A surface studded with glutamates poses a chemical problem: a binder must find partners for charged side chains and exposed backbone, both comfortable in water, while also covering the nonpolar patches between them. The site considered here, on an HTH merR-type domain-containing protein from Bacillota, is such a surface, assembled from helices, strands and loops.

The target sequence is: MSNMIGIDKLSQEIGVTSRTLRHWESQGLFVSQRDSSSGWRMYDEQTVLAIRITAWLRGFDIGIKEIKVVLADMTFRTAHQVMTQYANEMNDHKNECISKEITLKKWLEQSHKYLNEPITAQLLLQLSHVPSLHSNMKHEVTMPMSNQWNYYPSSIKFVTLPPMRMASHVVVSASPEEEAIESLADWLVQAELQGTARLFGKNEEPLPEFESNVYDYGYGVYASIPENIDIPSDFTEARFSGGVYAMMESTDDITGSWQLLMEKLNEHPDYEPDSEARFCLEEHIRNDNPAGSSNAYWLQLFEPVRKRIK

The starting minibinder, 63 residues long, is: MIDYDDLSEEGRRKAEAILSAPDPEAARQRLLNPGYVAPLSPEELAYLFRLADEQIAIAEEER

All structures are computed, and so is every verdict on whether a mutation strengthens, weakens or maintains binding; nothing is measured. Mutations are always in the binder, and each design is built from and compared with the best one so far, the current lead.

The first design carries N33F. The binder's Asn33 sits in a loop, hydrogen bonding to the backbone of target Ser275 and Cys280 and resting against Phe279 and Cys280. The mutation is predicted to diminish binding sharply. No reliable bound arrangement emerges, plausibly because a phenyl ring needs more room than the amide and cannot replace its hydrogen bonds.

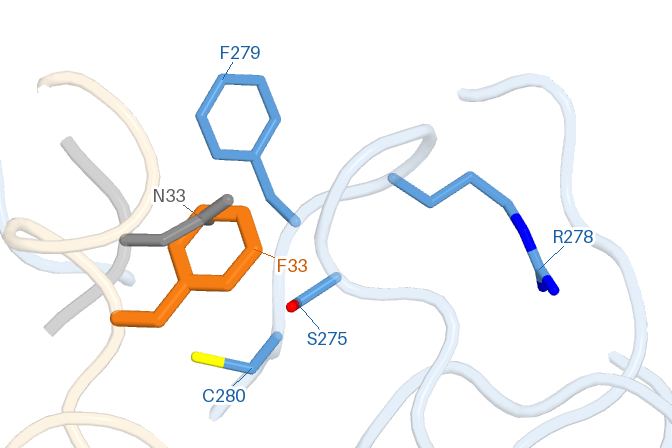
N33F is shown by target Ser275, Phe279 and Cys280, with the old side chain gray, the new one orange and target residues blue. Dashes in these pictures mark polar contacts in a single prediction; the discussion ignores those that don't recur across predictions.

N33L replaces the same backbone-bonding asparagine with a side chain much nearer its size. This design also comes out far behind in the prediction, with no convincing placement on the target. Since leucine roughly preserves the shape, the missing polar amide is the likelier common cause.

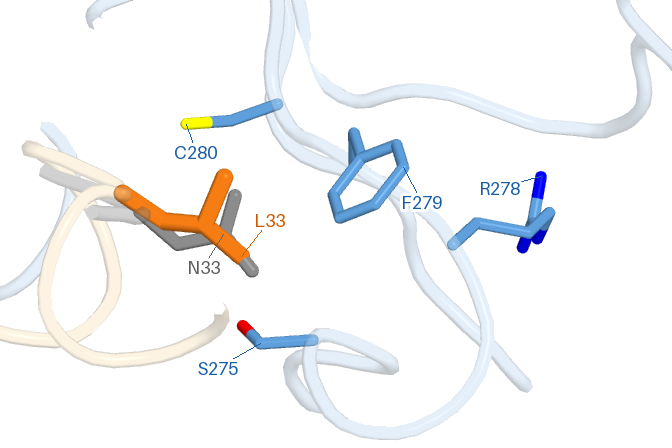
N33L appears beside target Ser275, Arg278, Phe279 and Cys280.

The next design pairs A38G with L45W. Binder Ala38, in helix 3, touches target Gln259 and Met262 and bonds to Gln259 through its backbone, while Leu45, in helix 4, has no lasting target contact. Predicted binding drops steeply, and the binder's position becomes uncertain. Glycine may loosen the helix, or tryptophan may crowd its surroundings; the two effects cannot be separated.

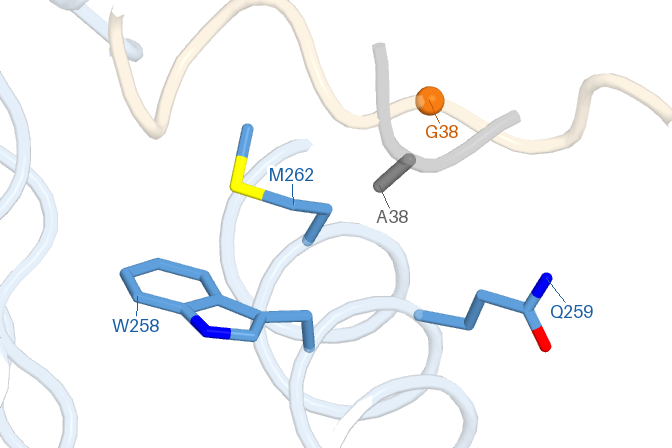
A38G is overlaid on the earlier design's pose, near target Trp258, Gln259 and Met262.

P34L alters the helix 3 proline that nestles against target Trp258 and Cys280. The prediction puts it far behind the current lead and offers no trustworthy complex. Proline's compact ring restrains the backbone, and a projecting, branched leucine may fit this spot poorly.

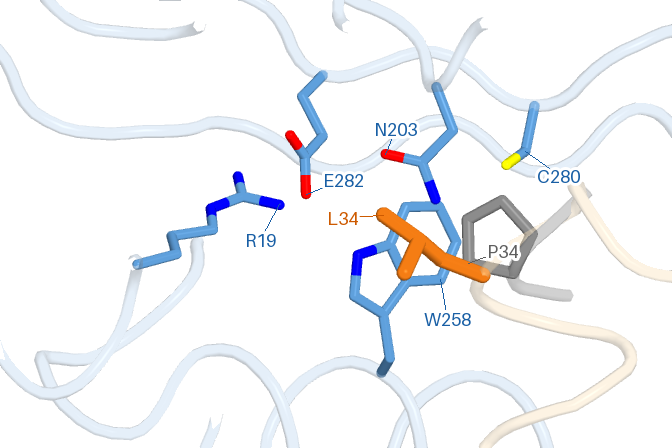
P34L is drawn among target Asn203, Trp258, Cys280 and Glu282.

R30Y and A38M come together. Binder Arg30, in helix 2, lies along target Glu276 and hydrogen bonds to its backbone, and Ala38 meets target Gln259 and Met262. The pair is predicted to diminish binding greatly, leaving the new contacts undefined. Losing a positive charge beside an acidic loop could be responsible, as could forcing a long side chain into a methyl group's space.

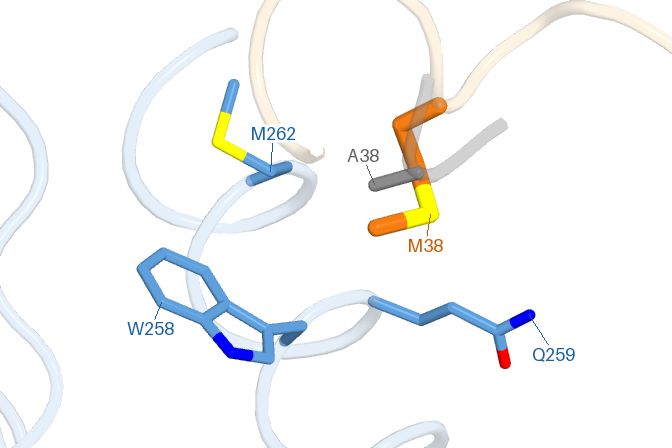
A38M is shown with target Trp258, Gln259 and Met262.

Another design combines L32V and Y36F. In helix 2, binder Leu32 spans target Asn203, Glu204, Glu205 and Leu207, its backbone bonding to Asn203. In helix 3, Tyr36 leans on target Ser275 and Glu276, its backbone bonding to Ser275. The design falls far behind in the prediction and finds no dependable fit. Valine's shorter reach and weaker helix preference may matter, though the lost tyrosine hydroxyl cannot be excluded.

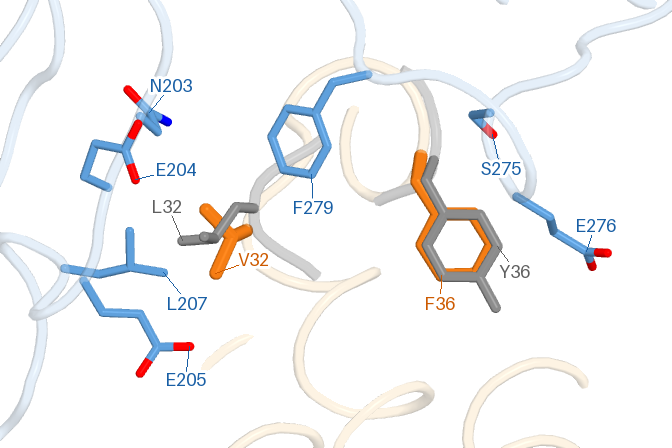
L32V and Y36F appear with target Asn203, Glu205, Leu207, Ser275 and Glu276.

N33G with Y36R changes the two binder residues that hydrogen bond to target Ser275. A large loss of binding is predicted, and the complex is too uncertain to interpret. Removal of the Asn33 amide would fit the earlier results, leaving the arginine's own effect unknown.

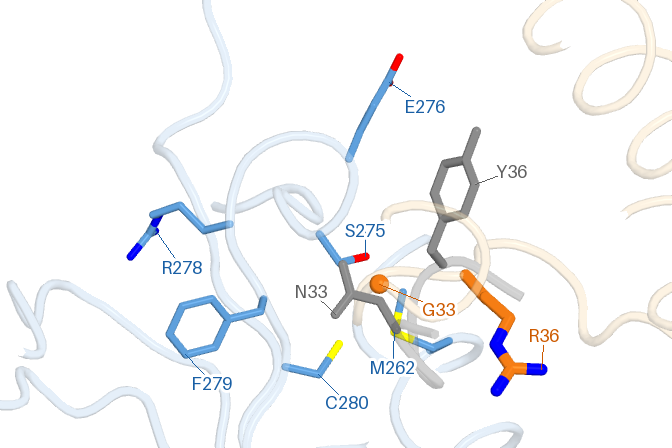
Y36R and N33G are laid onto the earlier design's pose, beside target Ser275, Glu276, Phe279 and Cys280.

R28F replaces the helix 2 arginine that forms a salt bridge with target Glu205. On its own, it leaves the design far behind in the prediction, without a credible docking position. An aromatic ring is presumably a poor substitute for a positive charge next to a carboxylate.

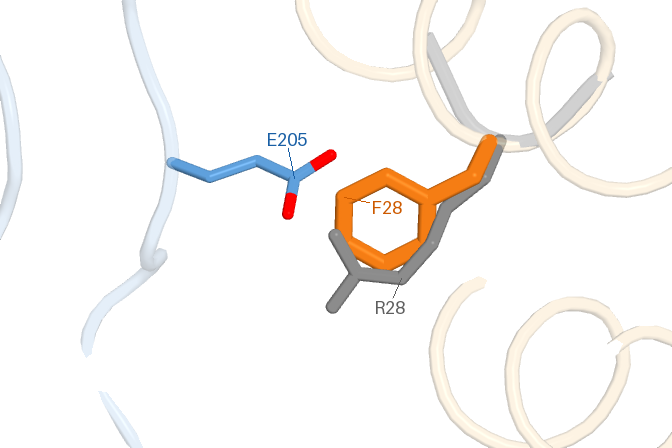
R28F is superimposed on the earlier design's pose, next to target Glu205.

R30V is tried alongside G35M. Binder Arg30 engages target Glu276, while Gly35, in helix 3, only grazes target Trp258, Met262, Ser275, Cys280 and Glu303. Together they are predicted to diminish binding severely, and no clear binding mode remains. Glycine's light contacts may mean there is no room for a side chain, although valine also gives up the arginine's hydrogen bond.

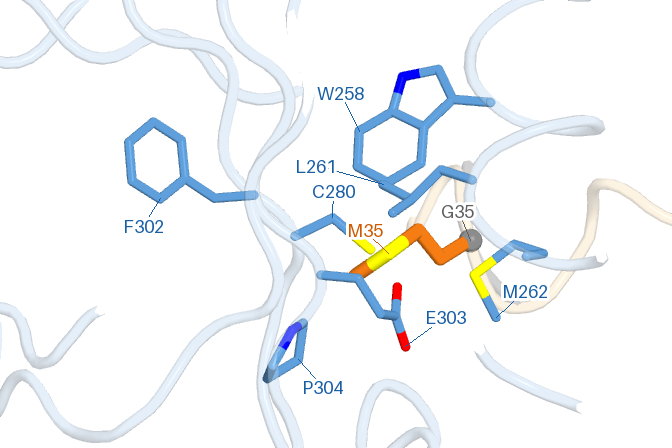
G35M is placed on the earlier design's pose, among target Trp258, Met262, Cys280 and Glu303.

P39L changes a loop proline just past helix 3 that makes no consistent contact with the target. The design comes out ahead in the prediction. Leu39 now lies against target Met262, and pairing these nonpolar side chains probably extends the buried surface at the interface's edge. This design becomes the current lead, and P39L is carried forward.

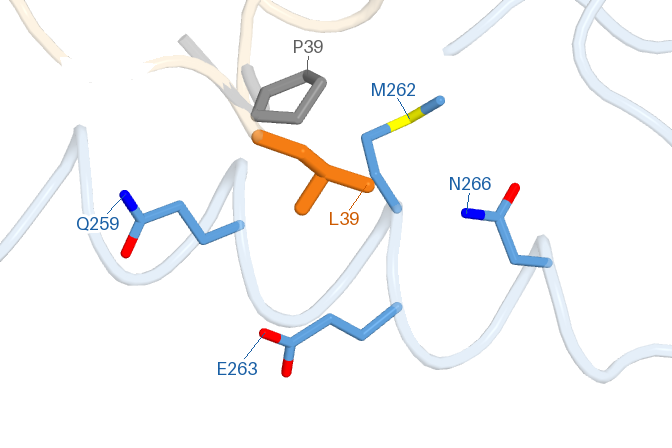
P39L is shown near target Gln259, Met262, Glu263 and Asn266.

Y36L exchanges the ring resting on target Ser275 and Glu276 for an aliphatic side chain. The prediction has it about level with the current lead. Leu36 keeps those contacts and the backbone hydrogen bond to Ser275, suggesting that the ring is dispensable. Elsewhere, binder Lys14 gains a salt bridge to target Glu276 and binder Asn33 settles against Ser275, without a clear net benefit. The current lead keeps Tyr36.

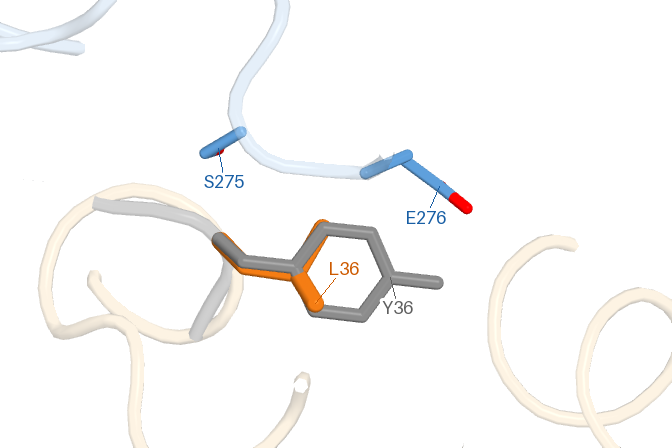
Y36L appears beside target Ser275 and Glu276.

P34M and Y36A both alter helix 3, where the proline meets target Trp258 and Cys280 and the tyrosine meets Ser275 and Glu276. The combination is predicted to diminish binding. Met34 retains the proline's partners and also reaches target Lys202, Asn203, Tyr219 and Glu282, but the binder shifts, Ala36 loses steady contact, and binder Ala38 parts from target Met262. Either mutation could drive the shift, and extra contacts at one position evidently need not improve the whole interface.

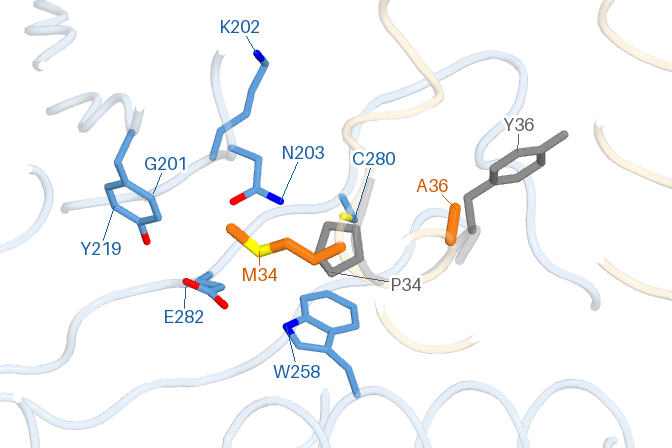
P34M and Y36A are drawn with target Lys202, Asn203, Tyr219, Trp258, Cys280 and Glu282.

R28E with Y36N changes the binder's salt-bridge partner for target Glu205 and its tyrosine beside target Ser275 and Glu276. In the prediction this design lands far behind, with no well-defined complex. Repulsion between the new glutamate and Glu205 is a reasonable suspect, though asparagine may also cover the target loop less well than tyrosine or leucine.

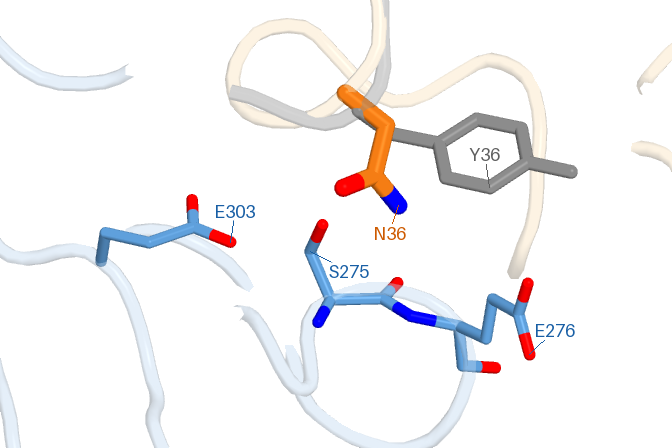
Y36N is overlaid on the earlier design's pose, near target Ser275, Glu276 and Glu303.

F49Q and E61R both lie in helix 4, where Phe49 touches target Leu207 and Glu61 has no regular target partner. The pair is predicted to boost binding. Gln49 still touches Leu207, Arg61 remains unengaged, and binder Asn33 now also packs against target Ser275. These contacts do not clearly explain the gain. A less negative binder may suit this acidic site, but neither mutation is tested alone. Both pass into the current lead.

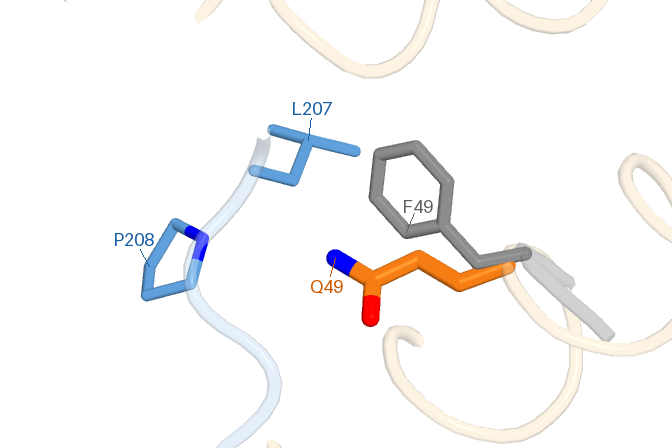
F49Q is shown next to target Leu207 and Pro208.

Q29Y replaces a helix 2 glutamine that hydrogen bonds to target Glu205. The design comes out behind in the prediction. Tyr29 instead bonds to target Lys202 and touches Phe279, which binder Leu32 also reaches as the binder moves. The salt bridge from binder Arg28 to Glu205 breaks, and Asn33 loses its packing against target Ser275. The new contacts seem not to repay those losses, so Gln29 stays.

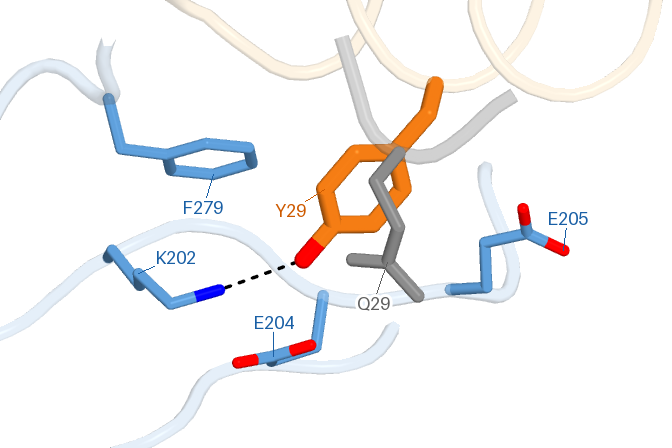
Q29Y appears among target Lys202, Glu204, Glu205 and Phe279.

L32K and L39N exchange two binder leucines, one lying across target Asn203, Glu204, Glu205 and Leu207, the other against Met262. Predicted binding is greatly diminished, and the binder cannot be placed with any assurance. Despite its acidic neighbors, position 32 may need nonpolar bulk more than charge, but asparagine probably also forfeits what Leu39 contributes. Neither mutation is kept.

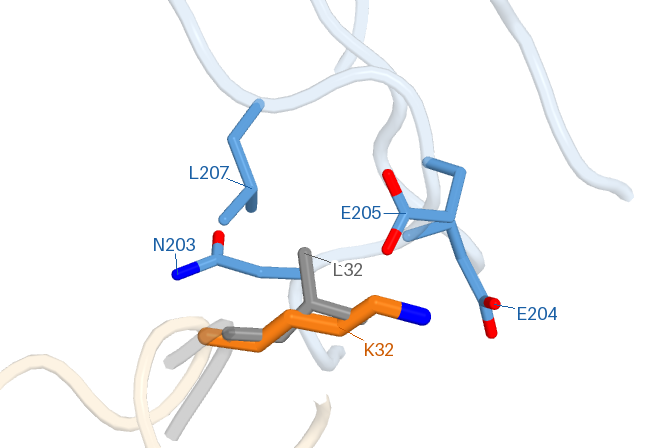
L32K is drawn with target Asn203, Glu204, Glu205 and Leu207.

The best design overall carries P39L, F49Q and E61R. It comes out far ahead of the starting minibinder in the prediction, with a confidently modelled interface.

Its sequence is: MIDYDDLSEEGRRKAEAILSAPDPEAARQRLLNPGYVALLSPEELAYLQRLADEQIAIAERER

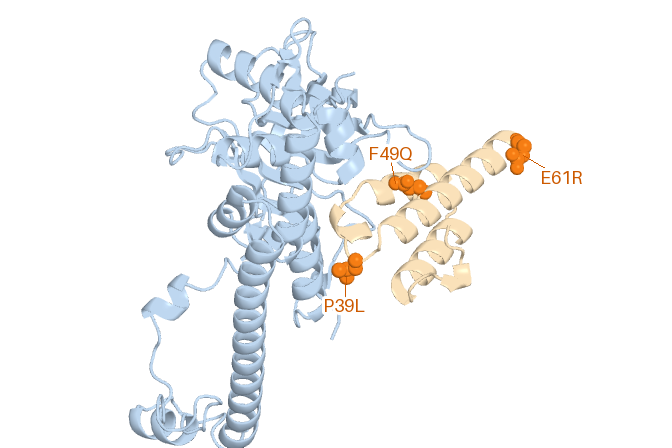
The whole final complex shows the target in pale blue and the binder in pale orange, with side chains that differ from the start as orange spheres.

Against this target, the predictions favor preserving the binder's central stretch, from position 28 to 38, and making changes outside it. Single mutations give the clearest guidance: a positive Arg28 and a hydrogen-bonding Gln29 for target Glu205, the small amide of Asn33 for the backbone of target Ser275 and Cys280, and a compact Pro34 against target Trp258. Position 36 accepts either tyrosine or leucine. Keeping positive Arg30, nonpolar Leu32 and small Gly35 and Ala38 also looks favorable, though that evidence comes only from paired mutations.

Around this center, the predictions favor a nonpolar leucine at 39 to cover target Met262, and Gln49 together with Arg61 in helix 4, where the final model also pairs binder Arg50 with target Glu211. They disfavor removing the positive charge facing Glu205, putting nonpolar side chains in place of Asn33, and adding central bulk that gains local contacts while displacing the rest of the binder.